# Fitting a nanobody to a bacteriocin immunity protein

How does a binder grip a surface where charged side chains surround only small nonpolar patches? This helical site on a bacteriocin immunity protein from Lactobacillaceae mixes arginine, lysine and glutamate with leucine, alanine and tyrosine. A partner has to cover exposed carbon without stranding polar groups away from water.

Target sequence: MSIFKKNKKEELLKFKEEHPNLNDAEKNLILDTVKRINELKTSQDKEILAIIHSLRNLSIYGQLSKDGRILLKKLQRDQWLWGLLNSVVLHDGS

Starting nanobody: QVQLVETGGGLVQPGGSLRLSCTASGFTVGVNTMTWYRQAPGKQRELVAVIYPGGTGGNYTDSVRGRFTISRDNTKNMVYLQMNSLKPEDTAVYYCNVVFLNSWGQGTQVTVSS

Computed backbone of the complex, before any changes:
């Protein structure tokens, strides 16, 4: 299980560094997500779900940039793949 | 037209309690991650608590864990912060927010003084 778990905090910060054309709302959303993971000792998975939902809301309000959409798609694929891997592992135990 | 209005602040003695309320409009509280922040004079705004969709529990910074409780009422589209065992260091303006919003309301002043 831990070999498939990534430090999502580091992945978000790397994405921000690699995508300087993210807008201020998207950059702040990443930084605030990292801050909550650090300060609340909360599950990274809950914060990943929260940032996905927030990016969708930015899209609804016409504030999601091209790079913001790339981030959203990446996070949705990573979440879907993680769910698939967990499902296969759990069912294999029967 | 996302709007968040904080109420319930006041002056209270150390050890006292207050319940803050946050009325939300323009979005649904129950399906969003909601937060409380606070800002003391001369300090940066700091995170206090978060509540995630789908649950009734919250997460807290160490300085308030065990004393503060975040909750919500989805039928009223409101978020609450119950503050117990208040200390002078809890004195601040308190703000609620939704994690996608990059602006702040006026907040509600909490003053803990003997």
């Amino acid at each position: 299980m831990s070999i498939f778990k990534k430090n999502k905090k580091e992945e978000l910060l790397k994405f921000k560094e690699e995508h300087p054309n993210l807008n201020d709302a998207e950059k702040n959303l990443i930084l605030d997500t990292v801050k909550r993971i650090n300060e609340l000792k909360t599950s990274q998975d809950k914060e990943i779900l929260a940032i996905i939902h927030s990016l969708r809301n930015l899209s609804i309000y016409g504030q999601l940039s091209k790079d913001g959409r790339i981030l959203l798609k990446k996070l949705q694929r990573d979440q879907w793949l993680w769910g698939l891997l967990n499902s296969v592992v759990l069912h294999d135990g029967s | 037209q996302v709007q968040l209005v904080e109420t319930g602040g006041g002056l209270v003695q150390p050890g006292g309690s207050l319940r803050l309320s946050c009325t939300a409009s323009g979005f649904t509280v129950g399906v969003n991650t909601m937060t409380w922040y606070r800002q003391a004079p001369g300090k940066q705004r700091e995170l206090v608590a978060v509540i995630y969709p789908g649950g009734t529990g919250g997460n807290y910074t160490d300085s308030v864990r065990g004393r503060f409780t975040i909750s919500r009422d989805n039928t009223k589209n409101m978020v609450y912060l119950q503050m117990n065992s208040l200390k002078p260091e809890d004195t601040a303006v308190y703000y609620c927010n939704v994690v996608f919003l990059n602006s702040w309301g006026q907040g509600t002043q909490v003053t803990v003084s003997s």

All structures and outcomes here are computed, and none has been checked by experiment. Residues are numbered sequentially along each chain, without an antibody scheme.

The nanobody starts with all its binding loops engaged. In CDR1, the Val31 backbone hydrogen-bonds to target His53, and Asn32 to target Asn57. In CDR2, Tyr52 meets target Thr42, Lys46 and Glu47. In CDR3, Val99 rests against target Arg36, and Phe100 against target Ser54, Asn57 and Tyr61. Every mutation is in the binder, and each mutant is built from and compared with the best design so far. Only gains are carried forward.

## CDR2 and CDR3 against the helices

What does p.Tyr52Lys do in CDR2?

Prediction: a large loss. Tyrosine lies against target Thr42, Lys46 and Glu47, hydrogen-bonding to the threonine and glutamate, whereas the mutant has no reliable placement. Lysine could in principle pair with Glu47, but its flexible chain probably replaces the ring poorly.

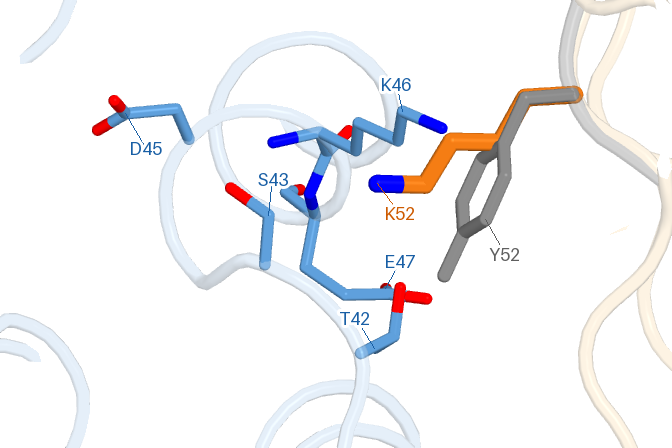
The mutation p.Tyr52Lys is laid onto the earlier pose, with the old side chain gray, the new one orange, and target residues including Thr42, Lys46 and Glu47 blue. These views use one predicted model apiece and draw its polar contacts as dashes; the text follows the consensus of the predictions, so the two can differ.

How does p.Val99Pro fare in CDR3?

Prediction: a large gain, and Pro99 joins the best design so far. Valine leaned on target Arg36, while proline only grazes target Leu29, Arg36 and Ser54. Binder Asn32 also switches its hydrogen bond from target Asn57 to His53. The contacts hardly explain the gain; proline may restrict the loop to a useful shape.

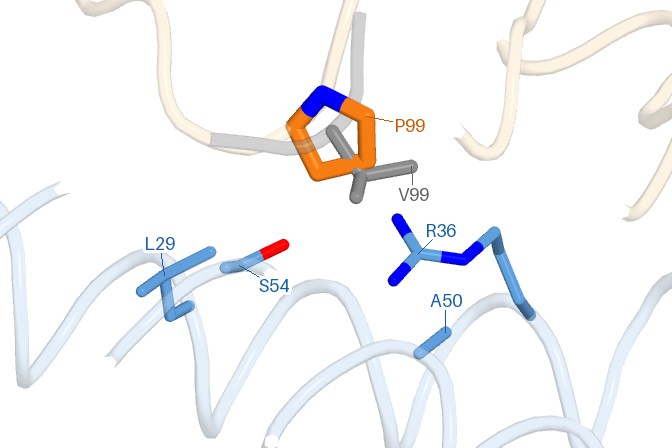
The mutation p.Val99Pro appears beside target Leu29, Arg36, Ala50 and Ser54.

## CDR1 and its neighboring loops

What happens when p.Thr35Trp, p.Tyr52Lys and p.Phe100Pro change CDR1, CDR2 and CDR3 together?

Prediction: a loss, with the nanobody docked differently. Trp35 trades threonine's faint touch on target Arg36 for Trp80, Gly83, Leu84 and a hydrogen bond to the Gln79 backbone. Lys52 also moves to target Trp80, and Pro100 to target Lys8, Asp45, Ile48 and Trp82. Removing both original aromatic contacts may release the old pose.

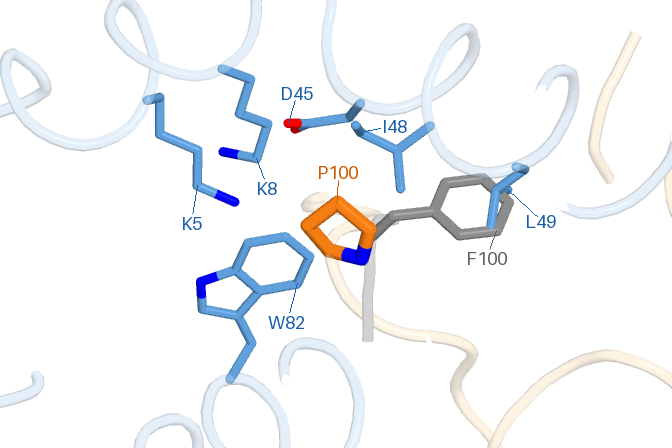
With the old binder laid onto the new pose, p.Phe100Pro is shown near target Lys8, Asp45, Ile48 and Trp82.

What about p.Asn32Gln in CDR1 with p.Tyr52Pro and p.Asn59Phe in CDR2?

Prediction: the loss is large. Asn32 bonded to target His53, Tyr52 to target Thr42 and Glu47, and Asn59 rested on that same Thr42. Now no dependable arrangement emerges, and the blame cannot be divided.

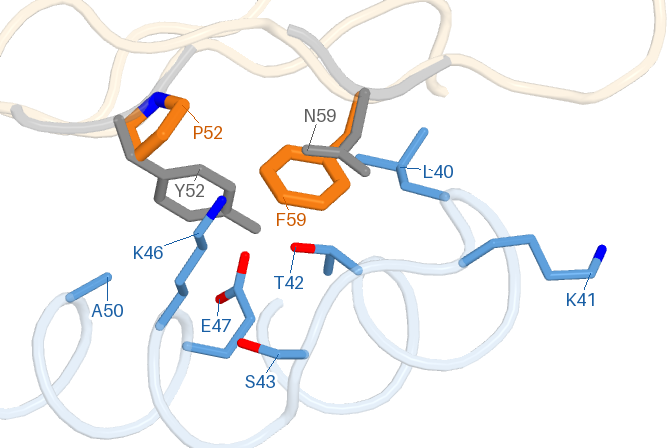
The mutations p.Tyr52Pro and p.Asn59Phe are overlaid on the earlier pose near target Leu40, Thr42, Lys46 and Glu47.

What does a negative charge from p.Thr33Asp do in CDR1?

Prediction: a loss. Threonine only brushed target Ala50; aspartate presses against it and forms a salt bridge with target Arg36, while binder Thr61 leaves target Leu40. Stripping water from the carboxylate may cost more than the bridge returns.

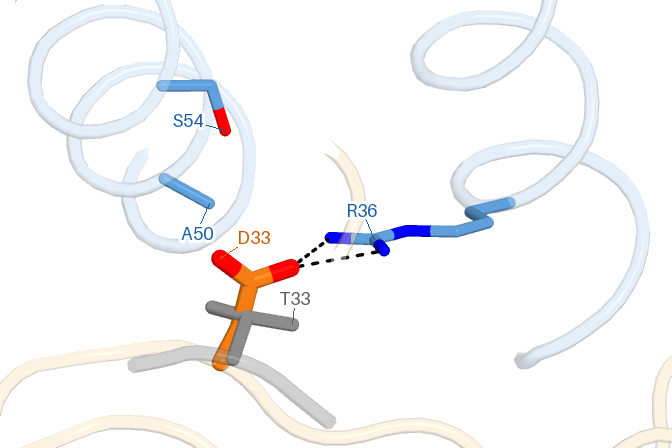
The mutation p.Thr33Asp is shown with target Arg36, Ala50 and Ser54.

And a positive charge in the same loop, p.Thr35Arg?

Prediction: a large loss. Threonine sat just within reach of target Arg36, and the mutant cannot be placed with confidence. Crowding and repulsion between the arginines are plausible causes.

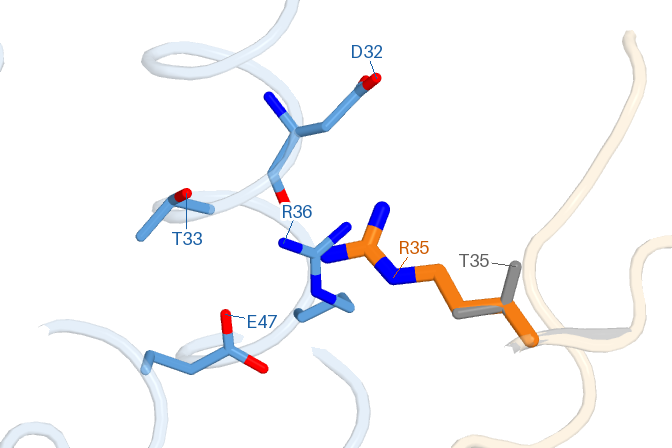
On the earlier pose, p.Thr35Arg is drawn near target Asp32, Thr33, Arg36 and Glu47.

How do p.Asn32Gln, p.Tyr52Phe and p.Pro99Glu behave together?

Prediction: they bring a large loss. Gln32 bonds to target Asn57 in place of His53. Phe52 keeps tyrosine's packing and adds target Ala50, but lacks its hydrogen bonds. Glu99 contacts target Leu29 and forms a salt bridge with Arg36, while binder Thr61 loses target Leu40. Giving up proline's rigidity may matter, though this mutant does not isolate it.

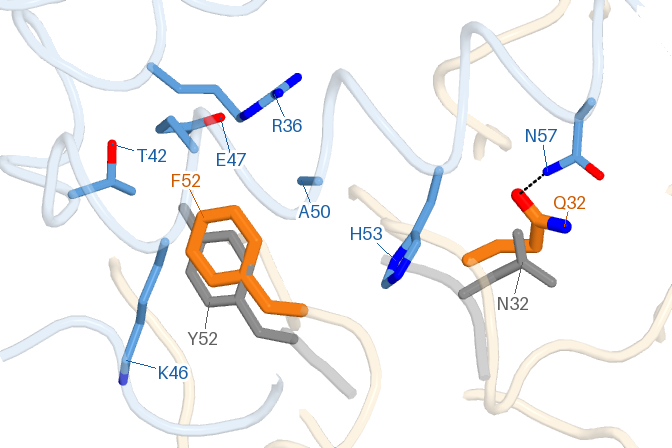
The mutations p.Tyr52Phe and p.Asn32Gln appear with target Thr42, Lys46, Glu47, Ala50, His53 and Asn57.

## The stretch from target Thr42 to His53

What follows from p.Tyr52Thr in CDR2?

Prediction: a large loss, with no trustworthy pose. Threonine retains a hydroxyl but is probably too short to reach target Thr42 and Glu47 as tyrosine does.

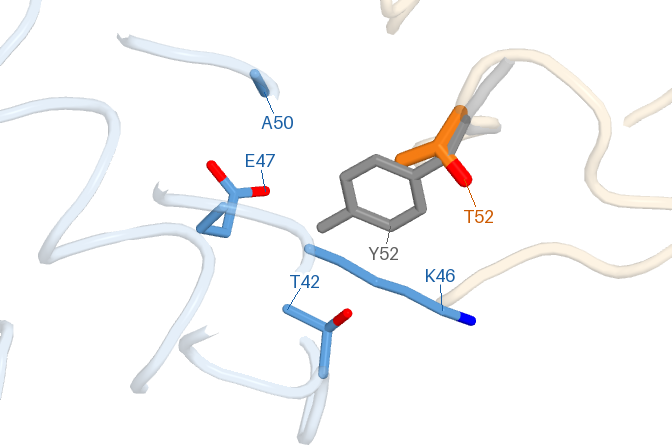
The mutation p.Tyr52Thr is superimposed on the earlier pose beside target Thr42, Lys46, Glu47 and Ala50.

How does p.Tyr52Ser compare with the best design so far?

Prediction: another large loss, and the docking is uncertain. Serine offers even less surface to target Thr42, Lys46 and Glu47, suggesting that a hydroxyl alone is not enough.

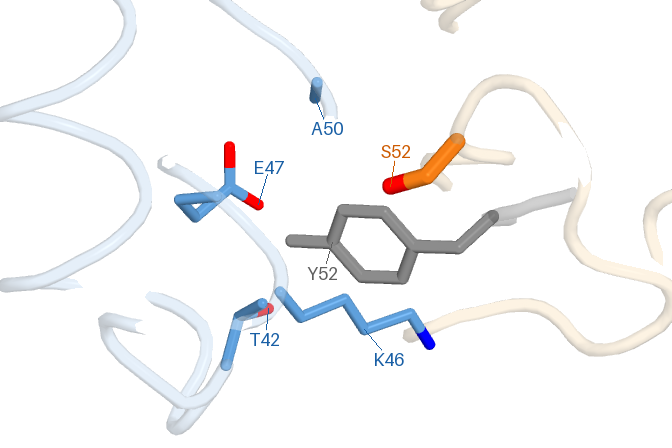
Target Thr42, Lys46, Glu47 and Ala50 are drawn around p.Tyr52Ser.

What does p.Asn32Pro do in CDR1?

Prediction: a loss. Proline cannot make asparagine's hydrogen bond to target His53 and merely skims it. The binder's Val31 backbone loses its bond to His53 too, and binder Thr61 leaves target Leu40, although Tyr52 gains target Ala50. Here proline seems to bend the loop unfavorably.

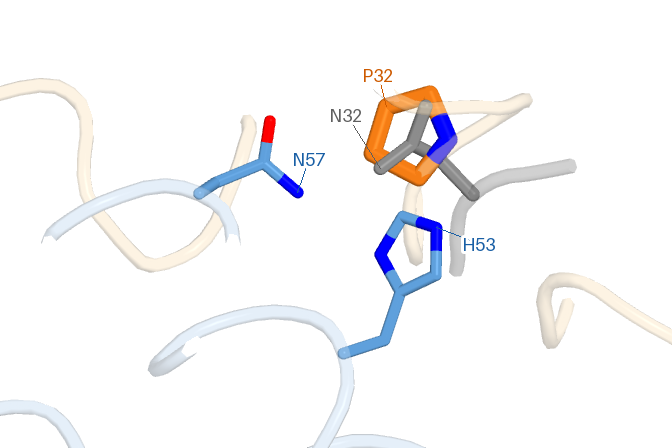
The mutation p.Asn32Pro is shown beside target His53 and Asn57.

What comes of combining p.Val31Pro, p.Tyr52Asp and p.Pro99Thr across the loops?

Prediction: a large loss, without a credible placement. Proline could disturb the backbone bond to target His53, aspartate could repel target Glu47, and threonine could loosen CDR3. Their effects cannot be separated.

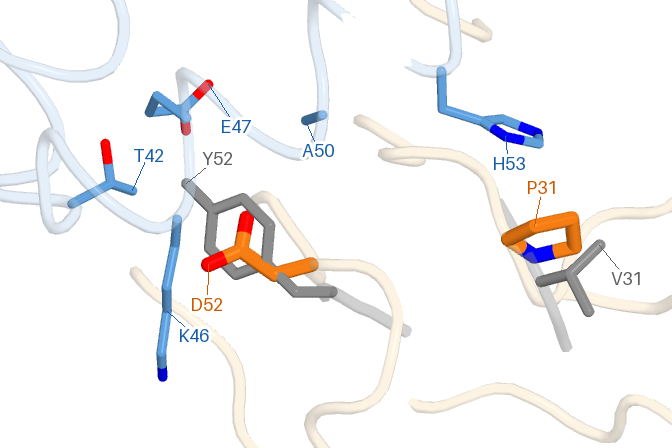
The mutations p.Tyr52Asp and p.Val31Pro appear with target Thr42, Lys46, Glu47 and His53.

How does a nonpolar replacement, p.Tyr52Leu, fare?

Prediction: the mutant suffers a large loss. The nanobody shifts, taking residue 52 from target Thr42, Lys46 and Glu47 to Leu58, Tyr61 and Gln63. Hydrophobicity alone apparently cannot hold the original site, perhaps because branched leucine lacks a flat face.

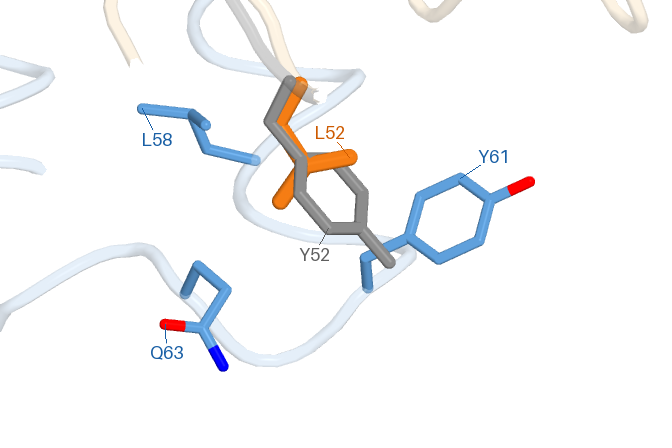
The old binder is laid onto the new pose to show p.Tyr52Leu near target Leu58, Tyr61 and Gln63.

What about a different ring, p.Tyr52His?

Prediction: a large loss. Histidine keeps the hydrogen bond to target Glu47 and touches Arg36, Lys46 and Ala50, but gives up Thr42. Binder Asn32, Thr61 and Phe100 also lose their links to target His53, Leu40 and Ser54, respectively. The smaller, more polar ring may seat the whole nanobody less well.

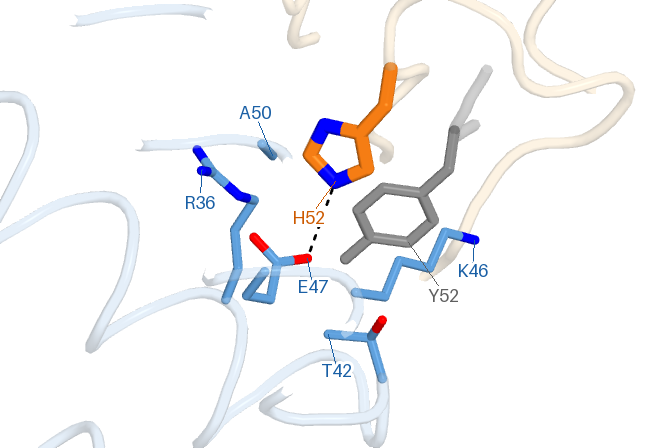
The mutation p.Tyr52His sits among target Arg36, Thr42, Lys46, Glu47 and Ala50.

## Around target Arg36, Asn57 and Tyr61

What does p.Pro99Leu do in CDR3?

Prediction: a large loss. Leucine lies against target Arg36 and Ala50 where proline made only glancing contact, and binder Asn32 gains a hydrogen bond to target Asn57. Since valine and leucine both pack more yet fare worse, proline's advantage probably lies in backbone shape.

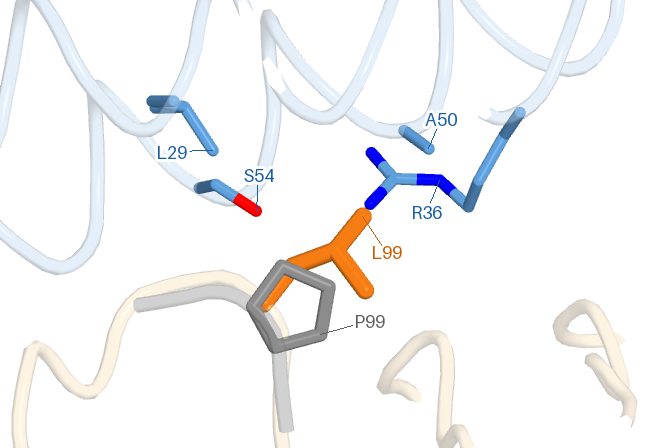
The mutation p.Pro99Leu is drawn with target Leu29, Arg36, Ala50 and Ser54.

How does p.Asn59Phe in CDR2 combine with p.Pro99Thr and p.Phe100Asp in CDR3?

Prediction: the result is a large loss, with no settled pose. Asn59 had rested on target Thr42, and Phe100 on target Ser54, Asn57 and Tyr61. Exchanging that ring for a small charge while removing proline could undo CDR3, but no single cause is established.

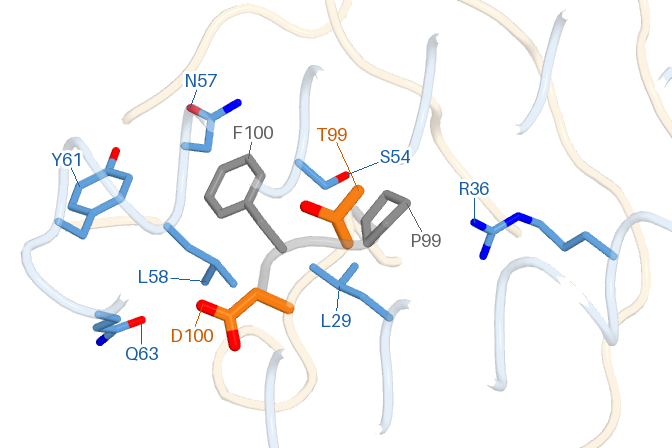
The mutations p.Phe100Asp and p.Pro99Thr are laid onto the earlier pose near target Arg36, Ser54, Asn57 and Tyr61.

What happens with p.Asn32Tyr in CDR1?

Prediction: a large loss. Asparagine hydrogen-bonded to target His53, and the mutant finds no convincing fit. The ring may be too bulky for this close polar contact.

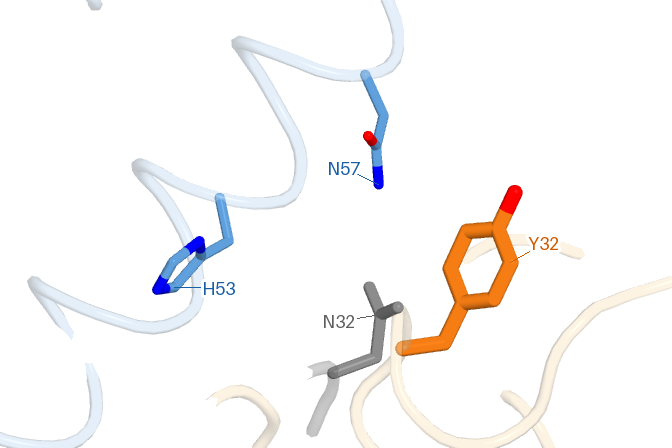
On the earlier pose, p.Asn32Tyr appears beside target His53 and Asn57.

What happens with p.Phe100Trp in CDR3?

Prediction: a gain, so Trp100 joins Pro99 in the best design so far. Tryptophan preserves the contacts with target Ser54, Asn57 and Tyr61 and also reaches Leu58. Its broader ring likely covers more of this partly nonpolar patch.

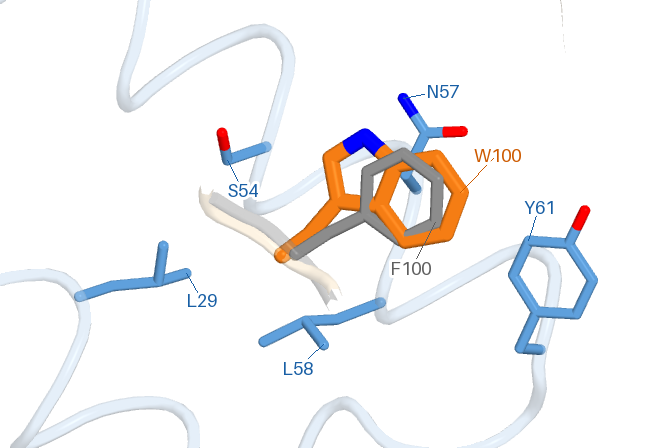
The mutation p.Phe100Trp is shown with target Ser54, Asn57, Leu58 and Tyr61.

## CDR2 beside the target's Lys41 and Thr42 loop

With Trp100 in place, what does p.Tyr52Gln do?

Prediction: a loss. Glutamine still touches target Lys46 and hydrogen-bonds to Glu47, but no longer engages Thr42. Binder Asn59 gains bonds to the backbone of target Leu40 and Lys41, while binder Asp62 loses its salt bridge to that lysine. The amide seems to replace only part of what the ring provides.

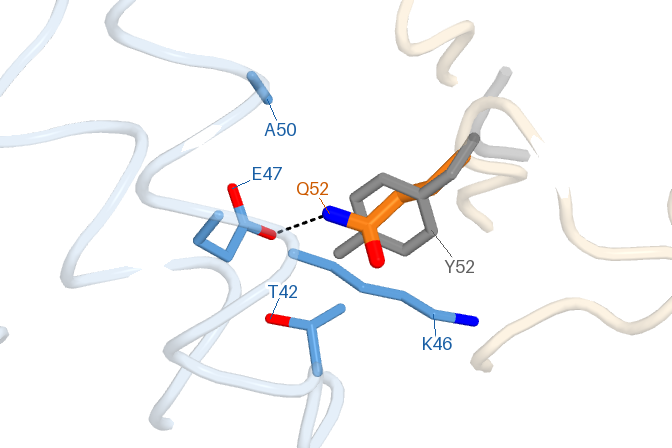
The mutation p.Tyr52Gln appears near target Thr42, Lys46, Glu47 and Ala50.

How does p.Val31Thr in CDR1 combine with p.Tyr52Phe and p.Gly55Ser in CDR2?

Prediction: a gain, and all three mutations are kept. Thr31 preserves the backbone bond to target His53, and Ser55, like glycine, makes no lasting target contact. Phe52 gives up tyrosine's hydrogen bonds but keeps its packing and adds target Ala50, suggesting that the ring matters more than the hydroxyl. Binder Asn59 gains bonds to the backbone of target Leu40 and Lys41, binder Asn102 reaches target Ala25, and binder Asp62 loses its salt bridge to target Lys41. The credit belongs to the combination, since none of these mutations is tested alone.

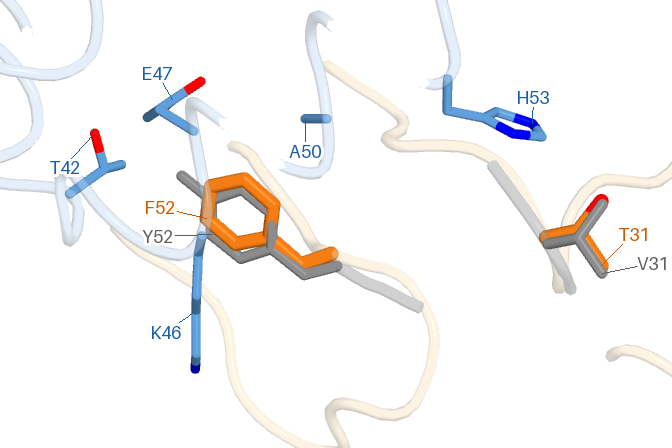
The mutations p.Tyr52Phe and p.Val31Thr are drawn with target Thr42, Lys46, Glu47, Ala50 and His53.

## The whole interface

The best design overall carries p.Val31Thr, p.Tyr52Phe, p.Gly55Ser, p.Val99Pro and p.Phe100Trp. It shows a large predicted gain over the start, with a confidently modelled interface.

Final sequence: QVQLVETGGGLVQPGGSLRLSCTASGFTVGTNTMTWYRQAPGKQRELVAVIFPGSTGGNYTDSVRGRFTISRDNTKNMVYLQMNSLKPEDTAVYYCNVPWLNSWGQGTQVTVSS

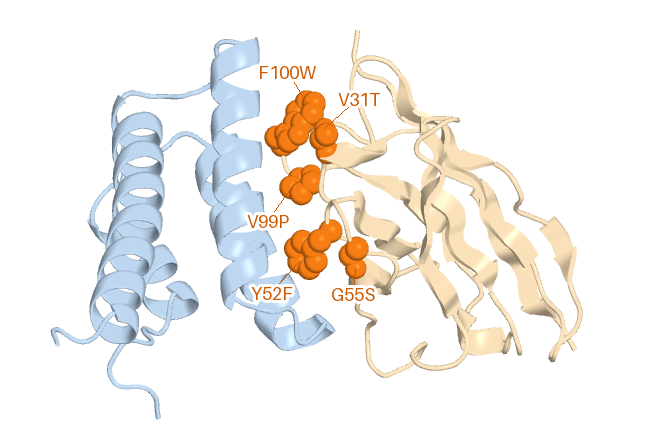
The final complex shows the target in pale blue and the binder in pale orange, with side chains that differ from the start as orange spheres.

So what does this target want? The predictions favor an aromatic ring at each end of the site. At binder position 52, they favor phenylalanine or tyrosine against target Thr42, Lys46 and Glu47. At position 100, they favor tryptophan spread over target Ser54, Asn57, Leu58 and Tyr61. Next to it, proline is preferred at 99, probably for the shape it gives CDR3.

Small polar groups and aliphatic side chains complete the modelled interface. Binder Asn32 and the backbone of residue 31 hydrogen-bond to target His53, and binder Asn59 bonds to the backbone of target Leu40 and Lys41. Binder Leu47 and Val50, never varied here, cover target Arg36 and Leu40.

The predictions disfavor lysine, histidine, leucine, glutamine and small hydroxyl side chains at 52, proline or tyrosine at 32, and valine or leucine at 99. They also disfavor the charges tried near target Arg36, even where a salt bridge forms. On this charged surface, well-placed rings and a suitable loop shape appear to count for more than added charge pairs.